Variants of a minibinder against a CBS domain protein

The target was a CBS domain protein from Pseudonocardiaceae.

Target sequence: MSPTSTPSAAATTAVREVVDRNLATVEPDATLQDVAEELALDEIGVVVVQHGHEPIGLISERDLVTVLASGGDLETQATDLMTVDLVTAGEDTSVADVGRLMVDARVRHVLVRGPGERDDPDNGPVTGIVSMRDVVRFLLDDLG

Starting binder sequence: PRRLTREEILERILERRGKAFLYEPKFREFIEYYVENLEASGENKEKIKIPPELARALRDFAAQ

Predicted starting complex, target first:
Amino acid sequence: MSPTSTPSAAATTAVREVVDRNLATVEPDATLQDVAEELALDEIGVVVVQHGHEPIGLISERDLVTVLASGGDLETQATDLMTVDLVTAGEDTSVADVGRLMVDARVRHVLVRGPGERDDPDNGPVTGIVSMRDVVRFLLDDLG
Amino acid sequence: PRRLTREEILERILERRGKAFLYEPKFREFIEYYVENLEASGENKEKIKIPPELARALRDFAAQ
């Protein structure tokens, strides 16, 4: 009798297990200079623009390089450059489903939200962020 | 703590992420293969097939 199959860890592991909880953030009136200095400290390569506690945009190291290469300057405001098409997932979403979401939505980062209120359960606080690189690293480790 | 110059910013990004920029199209490709094969395999990872050259490129990146 053959052994049973080995389930993919990506299908059974919730994204809360791989999320980066150390968000690099800036206020909406920040400049690219401020963003660049935040990026110097974080490992994921992205800064979240937050108004209060609400994420309103993302700026990545790729975005910063693109602006600088095209002649932009460090006094440019974060809100002029940020990506506003934010994609979120709950903490219990599987790593595989987050990967699928990234592909389908054409995003490189997904914000992870904790549980929301009873009357708005999908609007919980952002508790972390996961990158496409993080997902790839997890999947490679799972394949062995 | 001084503010970073334009040159320092670019140097730091290229040192840290220069290779990652080259690999980003492969990240999406890998995830597509993985999730498509995961669905087809009934979530059995031993049946997930990734092109060997893609897996090698990504493992080379991850080894850095």

Nothing was measured in the laboratory; all structures and outcomes were predicted by computation.

With the mutation I31K, the binder was predicted to bind the target far less readily. Ile31, in the binder's first helix, had nestled among the target's Gly99, Val103, Met132, Val135 and Val136. The variant could not be placed reliably on the target, probably because burying a charged lysine among nonpolar groups is costly. The starting binder remained the parent sequence.

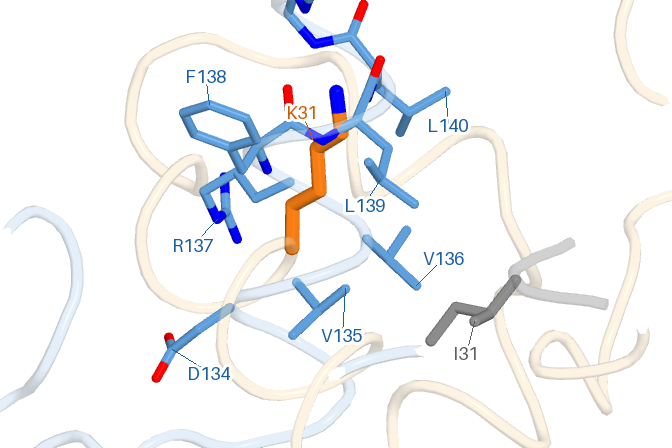
I31K laid onto the parent's pose near target residues Asp134 to Asp142, with the old side chain gray, the new one orange and the target's residues blue. Here and below, any dashes link polar atoms that lie close in one sampled model; the discussion ignores those that don't recur across predictions.

Binding was evaluated for E46G, which was predicted to hurt it. Glu46, in the binder's loop between the helices, had touched and hydrogen-bonded to the target's Thr6, whereas the variant had no dependable binding geometry. Losing that side chain, or loosening the loop with glycine, may have been responsible. Glutamate was retained.

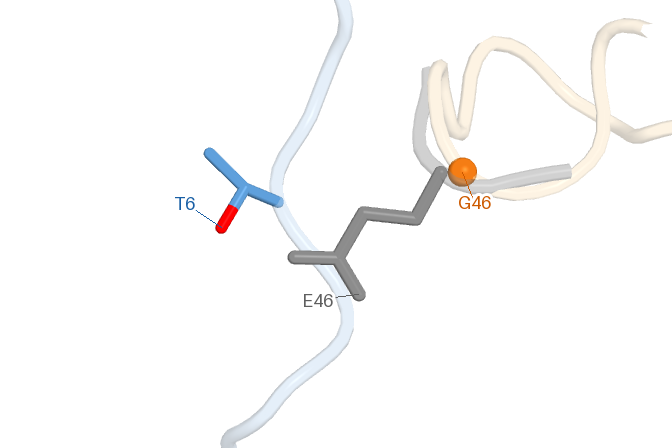
E46G beside the target's Thr6.

According to the model, I31A likely diminished binding, and it too was set aside. Again the arrangement of the complex was uncertain. Alanine adds no charge, but its methyl group was presumably too small to fill the space between the target's Val103, Met132 and Val135. Together with the lysine variant, this suggested that binder position 31 needed both bulk and nonpolar character.

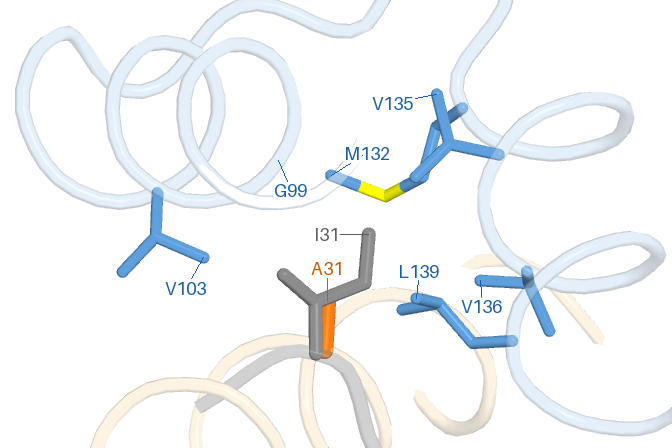
I31A among the target's Gly99, Val103, Met132, Val135, Val136 and Leu139.

Carrying E36T, the binder was expected to bind far more readily. Glu36, in its first helix, had made no lasting contact, while threonine formed a hydrogen bond with the target's Arg100. Elsewhere, the binder's Ile31 reached the target's Leu139, and its Tyr34 lost contact with the target's Ser8 and Ala10. A hydroxyl on a short side chain may have been better placed to meet the arginine than a mobile carboxylate. This variant became the parent sequence.

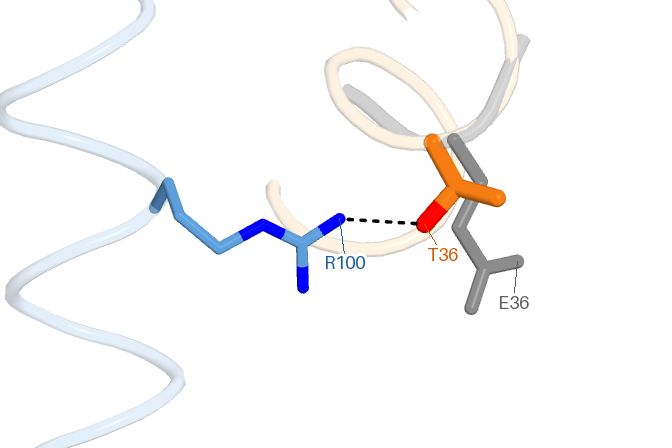
E36T beside the target's Arg100.

E43H and R59Q were evaluated together and hurt predicted binding greatly. In the binder's loop, His43 preserved both the backbone hydrogen bond to the target's Ser8 and the packing against its Ala11. In the binder's second helix, Arg59 had rested on the target's Leu140 and bonded to its backbone, whereas the shorter glutamine found no stable partner. That loss may have mattered, but the mutations were not separated, and neither was kept.

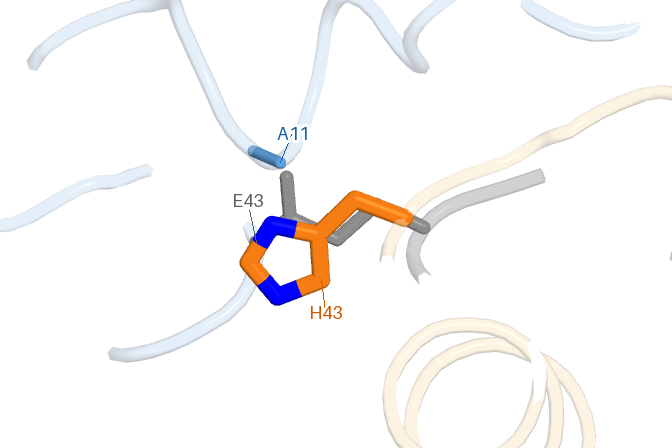
E43H beside the target's Ala11.

The model indicated that E43A likely weakened binding, so the parent sequence stood. The binder's Ala43 kept the backbone bond to the target's Ser8 but no longer touched its Ala11. Distant contacts also shifted, with the binder's Arg17 ceasing to pack against the target's Arg133, for example. These scattered changes offered no clear cause.

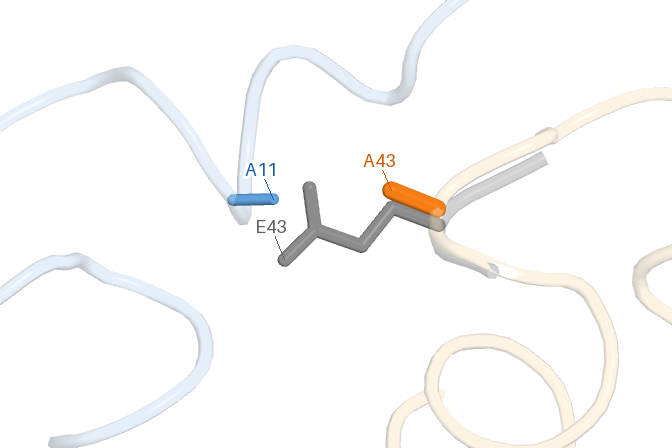
E43A beside the target's Ala11.

With E24Q and F30Y in its first helix, the binder was predicted to bind far less readily. Its Glu24 had formed salt bridges with the target's Arg62 and Arg108; glutamine still touched both and hydrogen-bonded to Arg62. The binder's Phe30 had covered the target's Val136, Leu139, Leu140 and Leu143, of which tyrosine retained only Leu139 and Leu140. A hydroxyl may have suited this oily surface poorly, although the paired change left the cause open. Both mutations were dropped.

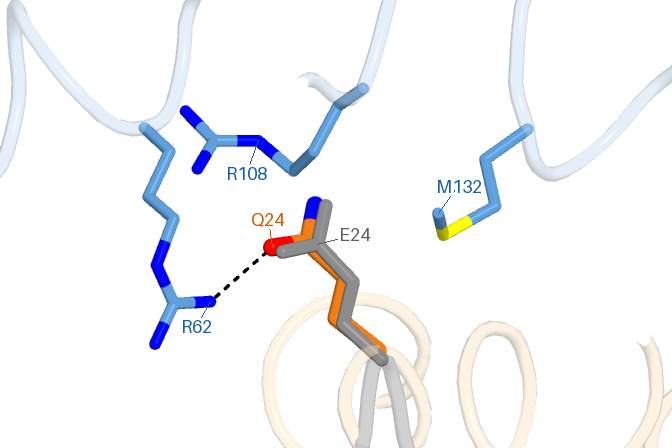
E24Q with the target's Arg62, Arg108 and Met132.

Binding was computed for A20E with A62F, and the pair helped it. In the binder's first helix, Ala20 had only grazed the target's Arg133, whereas glutamate lay against it and formed a salt bridge. In the binder's second helix, Ala62 had touched the target's Val136 and Arg137, and phenylalanine extended this packing to Arg133 and Leu140, though a backbone bond to Arg137 disappeared. Charge pairing and greater burial could each have contributed. Both mutations entered the parent sequence.

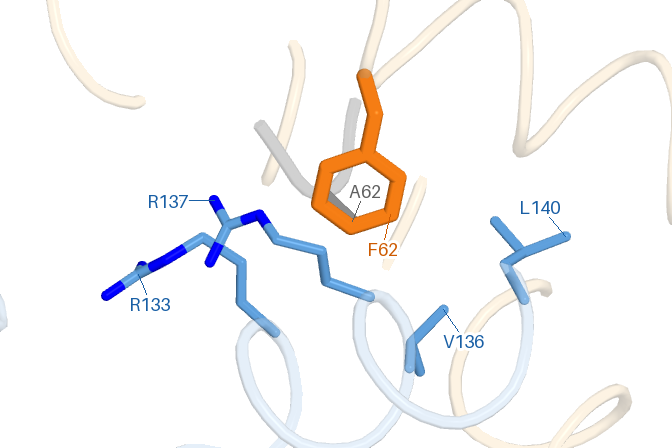
A62F, with the old binder laid onto the new pose, among the target's Arg133, Val136, Arg137 and Leu140.

From what the model showed, A55L likely had little effect on binding. Ala55, in the binder's second helix, had just brushed the target's Leu140, and leucine made only glancing contact with that residue and the target's Leu143. A few contacts elsewhere were lost. Extra nonpolar bulk apparently offered little without close packing, and alanine stayed.

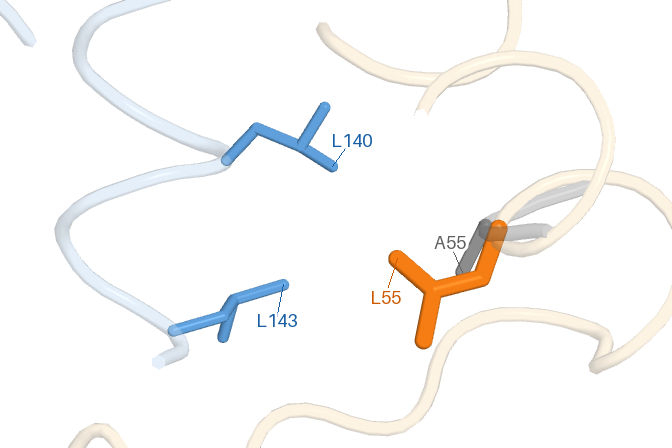
A55L near the target's Leu140 and Leu143.

Given Y34F, the binder was expected to bind about as before. Tyr34, in its first helix, had hydrogen-bonded to the target's Ser8 and Asp142. Phenylalanine gave up those bonds but kept the packing against the target's Ala10, Leu139, Asp142 and Leu143. The hydroxyl therefore seemed dispensable, perhaps because water could satisfy its partners equally well. The parent sequence was unchanged.

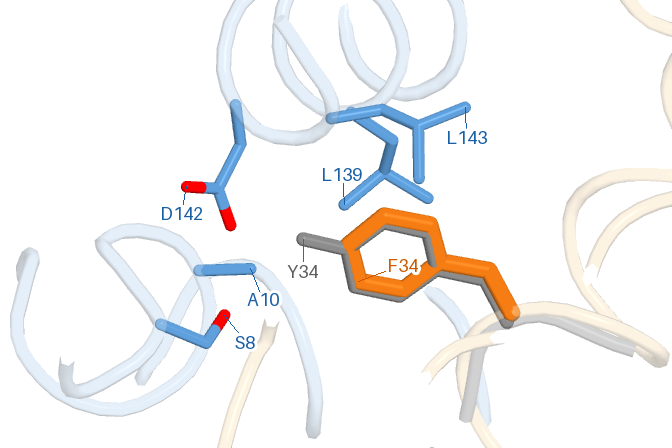
Y34F among the target's Ser8, Ala10, Leu139, Asp142 and Leu143.

Evaluation of E24Y showed that it neither helped nor hurt predicted binding, and it was not adopted. Tyrosine still lay against the target's Arg62 and Arg108, but the salt bridges vanished, as did a backbone hydrogen bond from the binder's Phe21 to the target's Arg62. Aromatic rings can interact favorably with arginine, which may have offset these losses.

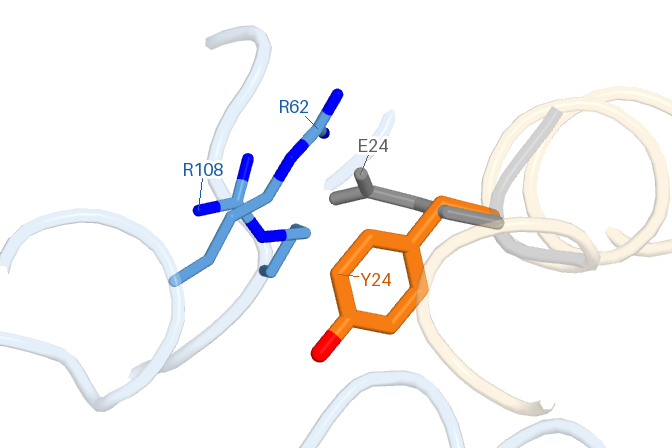
E24Y with the target's Arg62 and Arg108.

By the model's account, R16K with F27V likely diminished binding sharply. Both lay in the binder's first helix. Lys16 preserved the salt bridge to the target's Glu61 but lacked arginine's hydrogen bond to the target backbone at Leu39. The binder's Phe27 had spanned the target's Met132, Arg133 and Val136, and valine no longer reached Arg133. Either shortened side chain could have been at fault, and the pair was discarded.

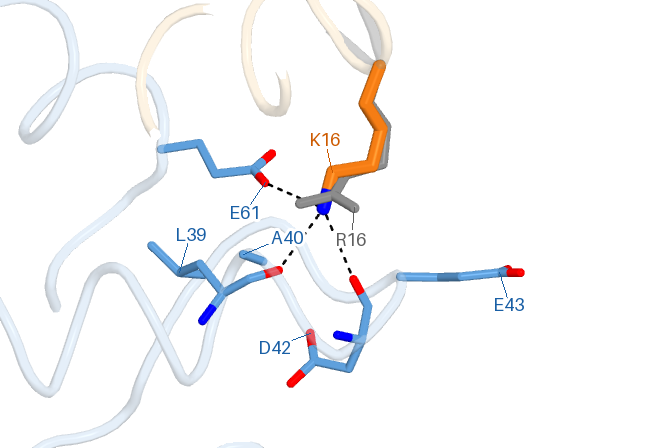
R16K near the target's Leu39, Ala40, Asp42, Glu43 and Glu61.

With E20Y, the binder was predicted to bind less readily. Tyrosine maintained the packing against the target's Arg133 but could not replace the salt bridge. A negative charge thus appeared useful at binder position 20, even though the same substitution had been tolerated at position 24. Glu20 remained in the parent sequence.

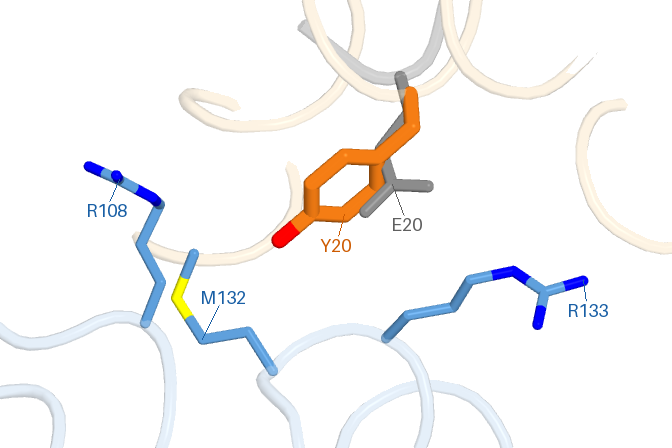
E20Y with the target's Arg108, Met132 and Arg133.

Binding was modelled for L10I with N44S, which together left it about the same. In the binder's first helix, Leu10 had touched the target's Val65 and Leu68, and isoleucine shifted to Leu68 and Ala69. In the binder's loop, Asn44 had leaned on the target's Ser5, while serine only skimmed Ser5 and Thr6. New contacts from the binder's Glu46 may have balanced others lost by its Leu4 and Leu14. Neither mutation was carried forward.

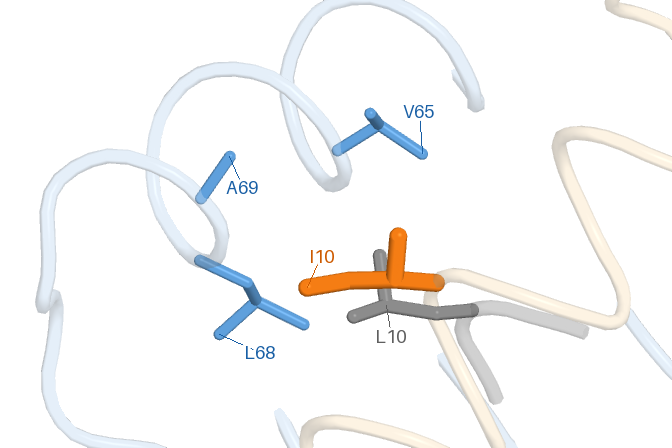
L10I with the target's Val65, Leu68 and Ala69.

The model suggested that R17D likely reduced binding. Arg17, in the binder's first helix, had paired with the target's Glu61 and bonded to the target backbone at Glu43, despite lying near the target's positively charged Arg133. Aspartate paired with the target's Arg62 instead, and the binder's Ile9, Leu10 and Ile13 each lost some of their former packing. Relieving the repulsion apparently did not repay the loss of arginine's bonds, and arginine was kept.

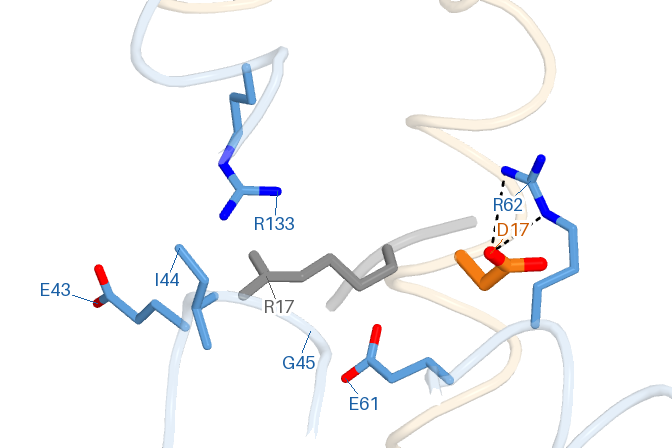
R17D near the target's Glu43, Ile44, Gly45, Glu61, Arg62 and Arg133.

Bearing F27W, the binder was expected to bind less readily. Tryptophan touched the same target residues as phenylalanine, namely Met132, Arg133 and Val136. However, the binder's Phe62 lost contact with the target's Leu140, and its Leu38 with the target's Ser8. The larger ring may have disturbed the surrounding fit, and the variant was set aside.

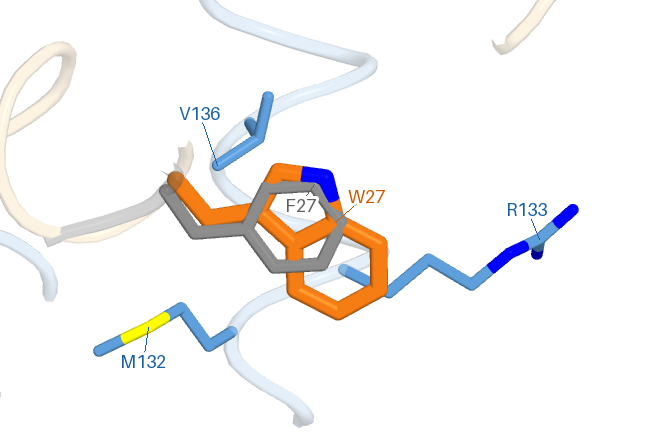
F27W with the target's Met132, Arg133 and Val136.

Binding was evaluated for E43G, which was predicted to help it. The binder's Gly43 kept the backbone hydrogen bond to the target's Ser8 and gave up the contact with its Ala11. Alanine had done the same with the opposite outcome, albeit in an earlier parent, so the contacts did not explain the gain. Glycine may have allowed a loop conformation that other residues adopt only with strain. This variant became the parent sequence.

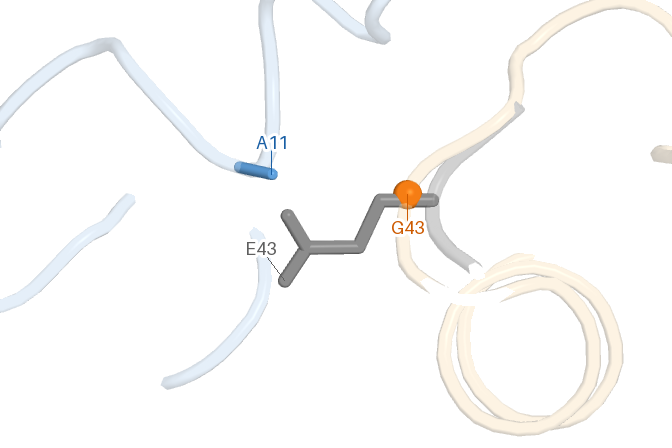
E43G beside the target's Ala11.

According to the model, R16F with F30W likely diminished binding greatly. Phenylalanine at binder position 16 made no persistent contact, forfeiting arginine's bonds to the target's Glu61 and Leu39. Tryptophan at binder position 30 retained the packing against the target's Val136, Leu139 and Leu140 and added Leu143. The missing arginine was the more visible defect, but a cost from the larger ring could not be excluded. Neither mutation was kept.

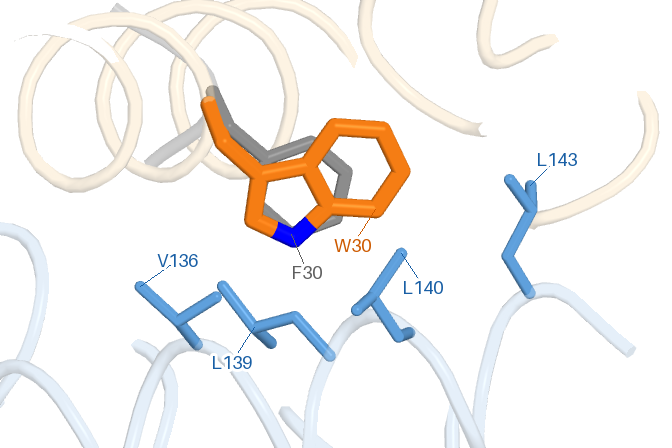
F30W among the target's Val136, Leu139, Leu140 and Leu143.

The best design overall carried A20E, E36T, E43G and A62F, and was predicted to bind far better than the starting sequence.

Final binder sequence: PRRLTREEILERILERRGKEFLYEPKFREFIEYYVTNLEASGGNKEKIKIPPELARALRDFFAQ

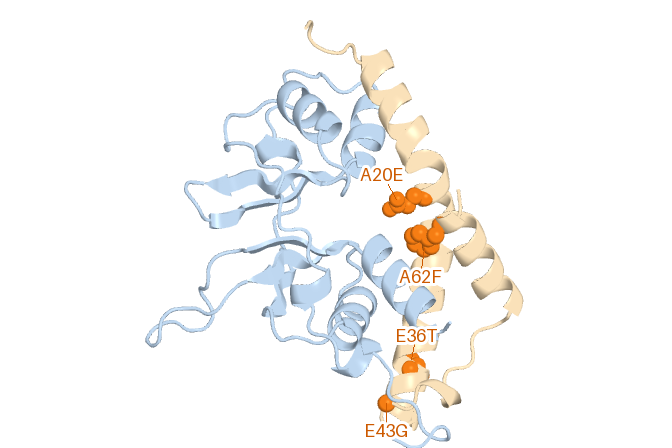
The final complex, with the target pale blue, the binder pale orange and the side chains that differ from the start shown as orange spheres.

Taken together, the predictions favored a binder that covered the target's helical surface from Met132 to Leu143 with closely fitting nonpolar side chains. On the binder, this meant isoleucine at position 31, phenylalanine at 27, 30 and 62, and tyrosine or phenylalanine at 34. Around that core, they favored the binder's Arg16 and Arg17 facing the target's Glu61, its Glu20 facing the target's Arg133, and its Thr36 facing the target's Arg100. In the binder's loop, Gly43 and Glu46 were preferred beside the target's Ser8 and Thr6. The evidence for binder positions 16, 30 and 62 came only from paired mutations, while positions 10, 24, 44 and 55 tolerated at least one alternative.

The changes that the predictions argued against were lysine or alanine at binder position 31, a larger ring at 27, charge reversal at 17, tyrosine in place of the acid at 20, alanine at 43 and glycine at 46.